Biochemist: The target is an OmpR/PhoB-type domain-containing protein from Sphingomonadales: MLSNHNFIPDVTACFCPNCGCNLRESERLAYGNIVIDERGDLWFEGQPLLLTRCQHLIVEALVRAKGRGLTRSFLATIIGGEIYDQTISKYIQRARDSFRHIEPGFDQITSLRGFGAYRWECRTSL

The starting binder is a nanobody, numbered sequentially along its chain: EVQLVESGGGLVQPGGSLRLSCAASGGDANLNEVGWFRQAPGKEREFVAAIDSPIGFTAYADSVKGRFTISADNSKNTAYLQMNSLKPEDTAVYYCAKIRSGGKFDWGQGTLVTVSS

In silico complex, binder last:
Amino acid sequence: MLSNHNFIPDVTACFCPNCGCNLRESERLAYGNIVIDERGDLWFEGQPLLLTRCQHLIVEALVRAKGRGLTRSFLATIIGGEIYDQTISKYIQRARDSFRHIEPGFDQITSLRGFGAYRWECRTSL
Amino acid sequence: EVQLVESGGGLVQPGGSLRLSCAASGGDANLNEVGWFRQAPGKEREFVAAIDSPIGFTAYADSVKGRFTISADNSKNTAYLQMNSLKPEDTAVYYCAKIRSGGKFDWGQGTLVTVSS
């Protein structure tokens, strides 16, 4: 795609040699009540959400898909695919449990029955 | 039965670029969900990149993020892997895989990429 999108002038400062600041604002995503910050950390309703590596990768993918469904097979592929004593549904449940420590009514990871897929449901803050 | 054929591999110097192609033909030749994997000599096959073309979603292994770009052209049943800033550690046989339900793959035969001075 043509990338004539106009951030270009100072986004090159992502090689800032002085401070090592993360200058990649284009990777930050705020999507309703969840934020993926410039370092890749997850914030849910303003609180940090700490997940294991596989859970983190799955949740980040679902959020960046912005409500589009991702199949279990696709999610398994992105977390390595080769190591699977655990199923994607177990990782999803553990992620839900972690969200529920922040919001007991958490319901924003939806199973798409019949498609073997999951999606992130966008909700406004509060 | 779908058949996948990779092409575009070869010998390249460090810092160079290559573009791999994966063409699907035969039975169900759609490449709606496609992964690229690689296997270096004496090592296990590892994930490189994947694309879900209908939704326009891509994912990358940490070791290639920012250097490799996966894409697909559904009208040609072909997926691509643009590999930039190649390093000797990228030397491997690269395989494309059609991702199917249940975590099953249809694999290509592979194309060799060698990054060496």

Structural biologist: The structures and binding effects are all computed predictions, so experiments might show something different.

Biochemist: Does changing the binder's lysine 104 to arginine strengthen binding?

Structural biologist: Yes, it strengthens predicted binding, and this mutant becomes the parent for further edits. Neither side chain at this CDR3 position keeps a lasting contact with the target, so the contacts don't explain the gain.

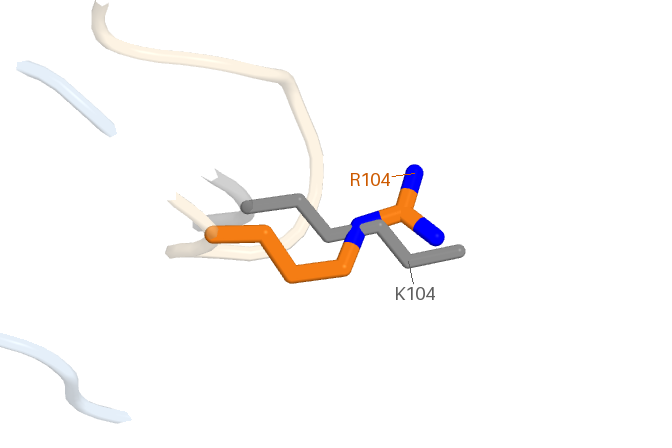
Lysine 104 to arginine, with the old side chain gray and the new one orange; target residues, blue in close-ups, are too distant to appear here. Each close-up shows one of several predicted models, with close polar atoms joined by dashes; some don't hold up in repeat predictions, and the text doesn't count them.

Biochemist: Is the binder improved by alanine 50 to glycine, phenylalanine 57 to leucine and serine 101 to asparagine together?

Structural biologist: It appears not; predicted binding worsens sharply. In the parent's CDR2, Ala50 and Phe57 both rest against target Phe74, and Phe57 also reaches the target's Ala61, Arg64, Ala65 and Leu70. Ser101 in CDR3 only grazes target Ser73. The mutant can't be placed reliably. Trimming two nonpolar side chains may undermine the packing, but I can't blame any one edit.

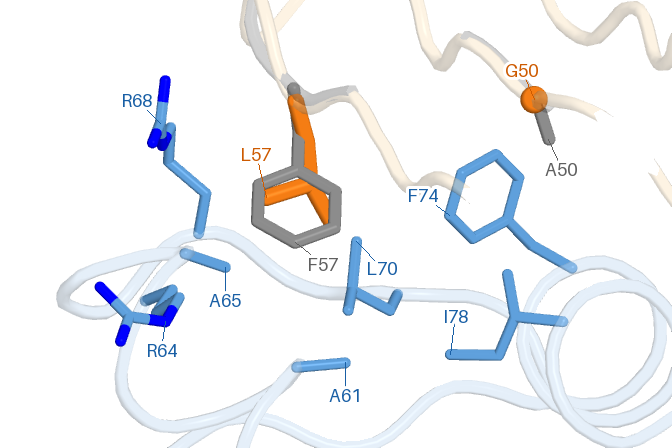
Phenylalanine 57 to leucine and alanine 50 to glycine, overlaid on the parent's pose near target Ala61, Leu70 and Phe74.

Biochemist: What are arginine 100 to leucine, serine 101 to glycine and phenylalanine 105 to lysine likely to do to binding?

Structural biologist: Likely nothing, by the prediction, so the parent stays. All three lie in CDR3. Leu100 keeps the backbone hydrogen bond to target Ser73, and Gly101 just brushes the target's Ser73 and Asp85. Phe105 lies against target Thr77, Gly81 and Glu82, whereas Lys105 keeps only Thr77, adding a hydrogen bond to it. Binder Gly103 loses its bond to Ser73, so gains and losses may cancel.

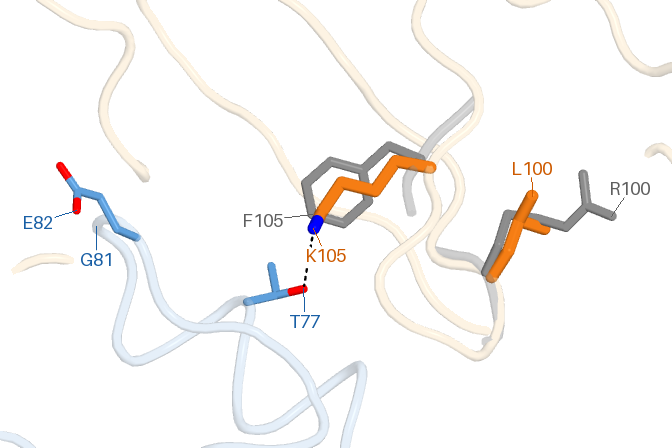
Phenylalanine 105 to lysine and arginine 100 to leucine, with target Thr77, Gly81 and Glu82.

Biochemist: Does phenylalanine 57 to leucine alone strengthen binding?

Structural biologist: No, modelled binding gets weaker, and Phe57 stays. Leucine still meets the target's Ala61, Arg64, Ala65 and Phe74 but misses Leu70, and binder Phe105 comes off target Thr77. Binder Arg45 gains a salt bridge to target Glu82, and binder Ile55 reaches target Ala65, apparently without making up the difference.

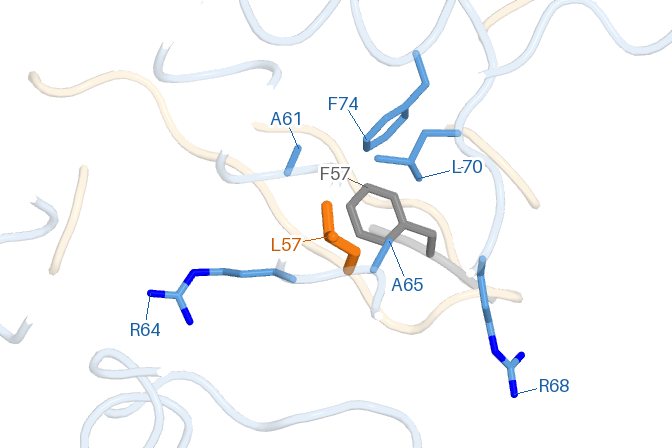
Phenylalanine 57 to leucine among target Ala61, Arg64, Ala65, Leu70 and Phe74.

Biochemist: Is the binder improved by phenylalanine 57 to valine?

Structural biologist: It appears not; predicted binding hardly changes, and the parent is kept. Valine touches the same target residues as leucine, so missing Leu70 can't by itself explain leucine's result. Neighbours may compensate here: the binder's Asp52, Ile55 and Ile99 pick up target Leu70, Ala65 and Phe74, respectively, although binder Gly102 loses a backbone hydrogen bond to target Asp85.

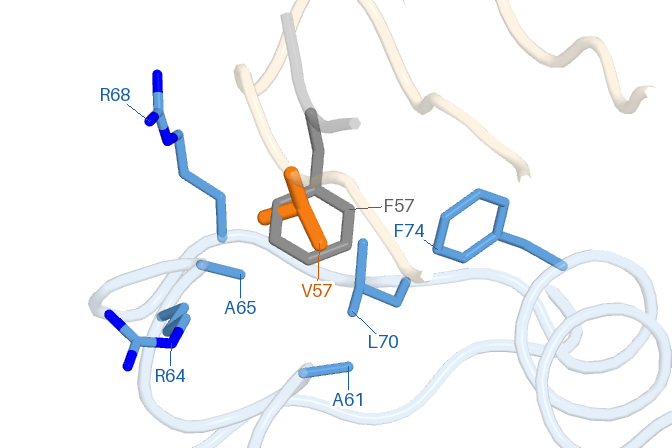
Phenylalanine 57 to valine among target Ala61, Arg64, Ala65, Leu70 and Phe74.

Biochemist: What's phenylalanine 105 to leucine likely to do?

Structural biologist: Likely enhance binding, according to the model, so Leu105 joins Arg104 in the parent. Where the ring spans target Thr77, Gly81 and Glu82, leucine touches only Gly81. Binder Ile99 gains contact with target Phe74 as binder Glu33 loses it, and binder Ala59 leaves target Ile78. A smaller nonpolar side chain may let CDR3 settle better, though the contacts give no clear reason.

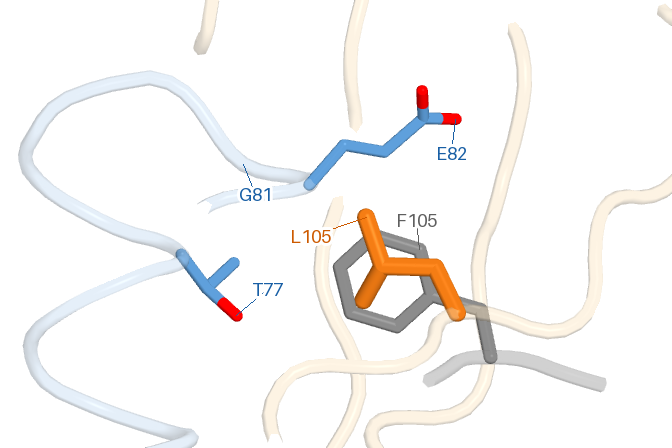
Phenylalanine 105 to leucine beside target Thr77, Gly81 and Glu82.

Biochemist: Does aspartate 52 to asparagine strengthen binding?

Structural biologist: No, computed binding stays about the same, so the parent stands. Both versions of this CDR2 residue sit against target Phe74, which binder Glu33 touches again in the mutant. The two side chains are similar in shape, which suggests that the charge matters little here.

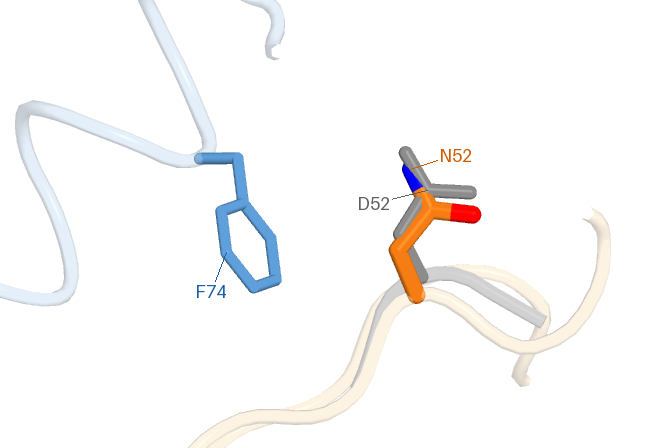
Aspartate 52 to asparagine beside target Phe74.

Biochemist: Is the binder improved by isoleucine 55 to leucine, phenylalanine 57 to leucine and glycine 103 to asparagine?

Structural biologist: It appears not; predicted binding is far worse. In the parent, Ile55 leans on target Arg68 and makes a backbone hydrogen bond with it, while Gly103 makes backbone bonds with target Ser73 and Asp85. The mutant has no dependable bound arrangement to inspect. Leu57 is unfavourable alone in the earlier parent, and asparagine might distort a loop that needs glycine's flexibility, but their shares are unknown.

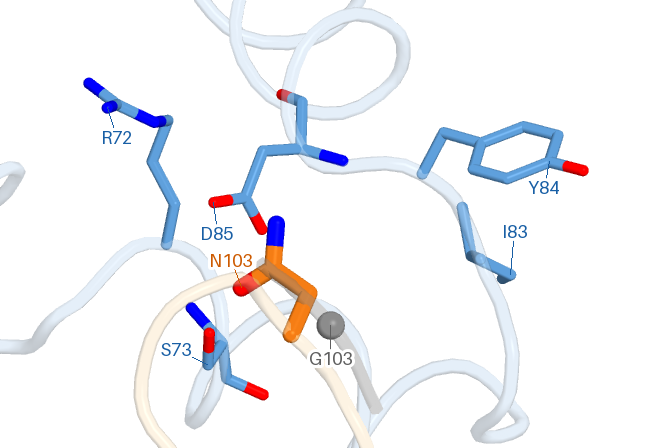
Glycine 103 to asparagine, overlaid on the parent's pose near target Ser73, Tyr84 and Asp85.

Biochemist: What's phenylalanine 57 to tyrosine likely to do?

Structural biologist: Likely diminish binding, the prediction says, so Phe57 remains. Tyrosine keeps the target's Arg64, Ala65, Leu70 and Phe74 but loses Ala61, and the binder's framework Trp107 parts from target Glu82. The added hydroxyl may fit poorly in this largely nonpolar patch and shift the ring.

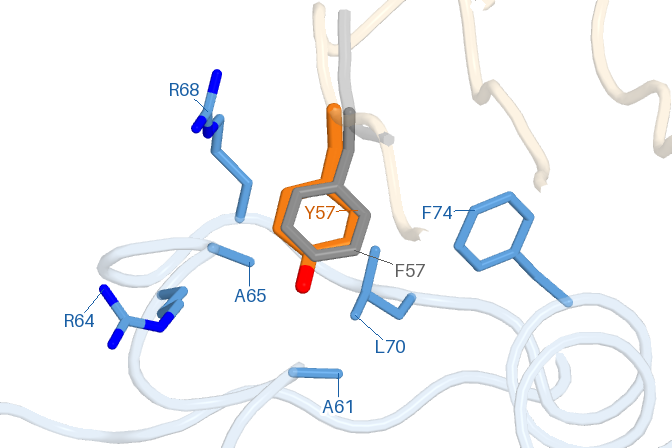
Phenylalanine 57 to tyrosine among target Ala61, Arg64, Ala65, Leu70 and Phe74.

Biochemist: Does serine 101 to glycine alone strengthen binding?

Structural biologist: No, modelled binding is about level, and the edit isn't kept. Either residue only skims target Ser73, so the binder's serine hydroxyl probably contributes little.

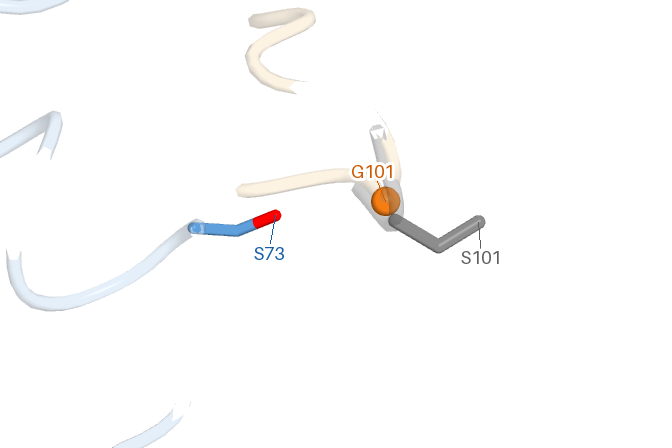
Serine 101 to glycine beside target Ser73.

Biochemist: Is the binder improved by alanine 50 to tryptophan?

Structural biologist: It appears not; predicted binding falls steeply, and Ala50 stays. Alanine's methyl group sits directly against target Phe74. The model can't settle on how the mutant docks, but the simplest inference is that a bulky indole has no room there.

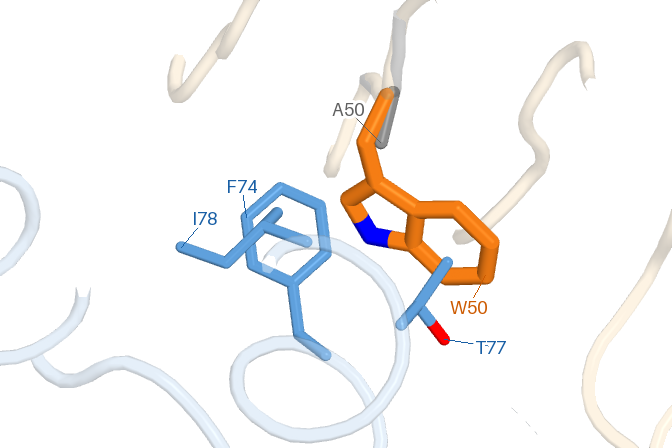
Alanine 50 to tryptophan, overlaid on the parent's pose near target Phe74, Thr77 and Ile78.

Biochemist: What's arginine 104 to tyrosine likely to do?

Structural biologist: It's expected to diminish binding, so Arg104 is retained. Tyrosine rests on target Tyr84, whereas arginine has no regular partner, but neighbouring binder Gly103 loses its backbone hydrogen bond to target Asp85. The new aromatic contact may pull the loop out of a better position.

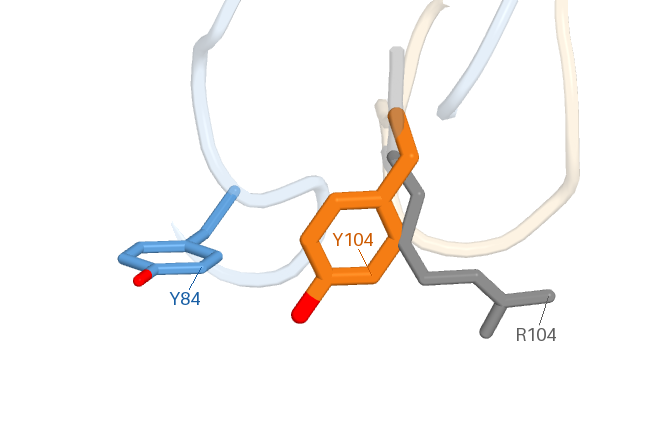
Arginine 104 to tyrosine beside target Tyr84.

Biochemist: Do glutamate 33 to tryptophan, alanine 50 to tryptophan and phenylalanine 57 to aspartate strengthen binding?

Structural biologist: No, computed binding gets much weaker, and none is kept. The mutant's placement is too uncertain to read contacts from. Replacing Glu33 in CDR1 removes the parent's hydrogen-bond partner for target Thr71, and Asp57 would put a charge into the nonpolar patch around target Leu70. Both could hurt, but Trp50 already causes a large predicted loss alone.

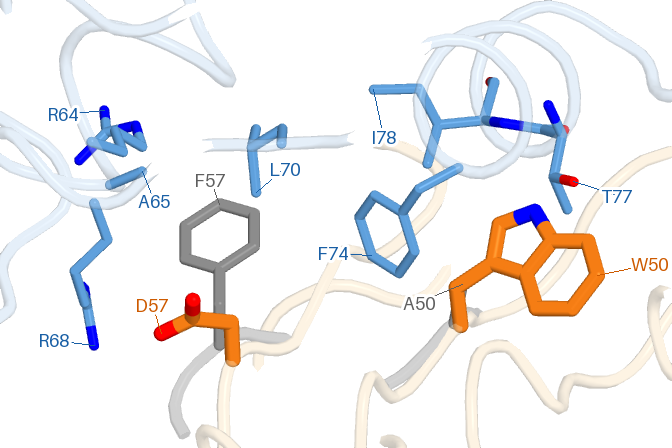
Phenylalanine 57 to aspartate and alanine 50 to tryptophan, overlaid on the parent's pose near target Arg64, Leu70, Phe74 and Ile78.

Biochemist: Is the binder improved by aspartate 52 to asparagine, glycine 56 to aspartate and arginine 100 to leucine?

Structural biologist: It appears so; predicted binding improves, and all three enter the parent. Their contacts persist: Asn52 lies against target Phe74, while Asp56 in CDR2 and Leu100 keep backbone hydrogen bonds to target Arg68 and Ser73, respectively. Binder Glu33 regains Phe74. Asp56's negative charge might suit Arg68, but no salt bridge appears. Asn52 alone is neutral and the other edits are never isolated, so the credit goes to the combination.

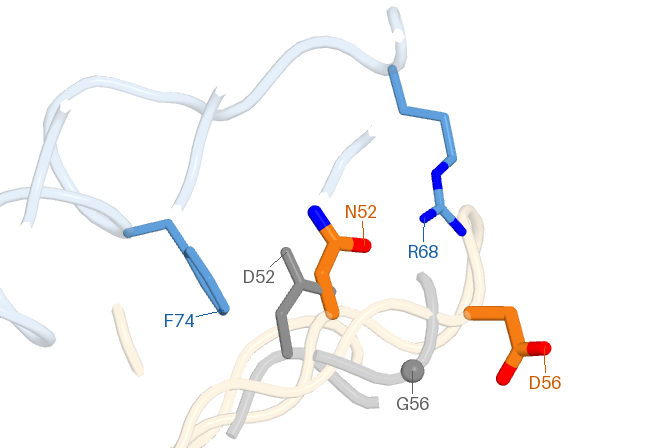
Aspartate 52 to asparagine and glycine 56 to aspartate, with target Arg68 and Phe74.

Biochemist: What's serine 101 to glycine likely to do in this parent?

Structural biologist: Likely nothing; modelled binding is about the same, so Ser101 stays. With Leu100 next door, both serine and glycine still make only glancing contact with target Ser73.

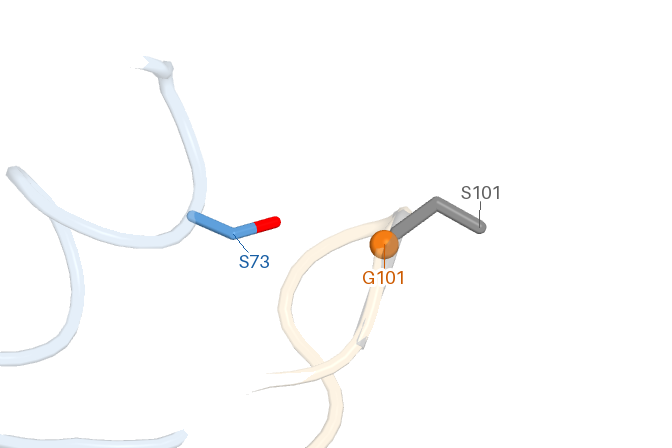
Serine 101 to glycine, with target Ser73.

Biochemist: Which design comes out best overall?

Structural biologist: The current parent, which is predicted to bind far better than the start. It carries aspartate 52 to asparagine, glycine 56 to aspartate, arginine 100 to leucine, lysine 104 to arginine and phenylalanine 105 to leucine: EVQLVESGGGLVQPGGSLRLSCAASGGDANLNEVGWFRQAPGKEREFVAAINSPIDFTAYADSVKGRFTISADNSKNTAYLQMNSLKPEDTAVYYCAKILSGGRLDWGQGTLVTVSS

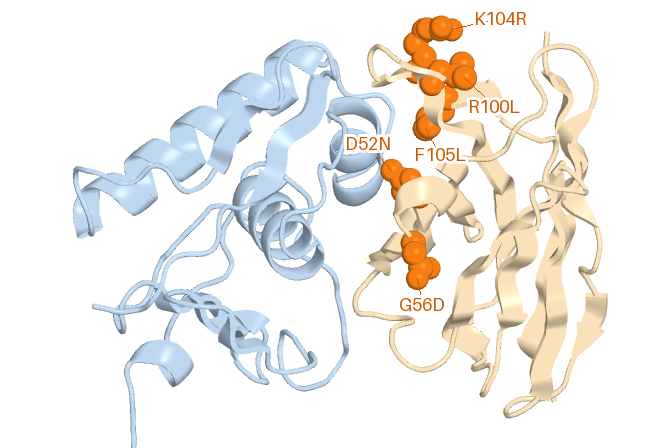
The whole final complex, with the target pale blue, the binder pale orange and side chains that differ from the start as orange spheres.

Biochemist: So what does this target want from a binder?

Structural biologist: The predictions favour close packing over its helical surface. The binder's Glu33, Ala50, Asn52, Phe57 and Ile99 surround target Phe74, while framework Phe37 and Phe47 cover target Thr77, and Phe47 and Ala59 meet target Ile78. Backbone hydrogen bonds tie binder positions 55 and 56 to target Arg68, and 100, 102 and 103 to target Ser73. The binder's Glu33 and Trp107 hydrogen-bond to target Thr71 and Glu82, and its Lys65 forms a salt bridge with target Glu60.

Among binder side chains, the models favour small alanine at 50, phenylalanine at 57 with valine tolerated, arginine at 104 and leucine at 105, plus Asn52, Asp56 and Leu100 as a set. Position 101 accepts serine or glycine. They argue against tryptophan's bulk at 50, leucine or tyrosine at 57, and tyrosine at 104, even though that one adds a contact.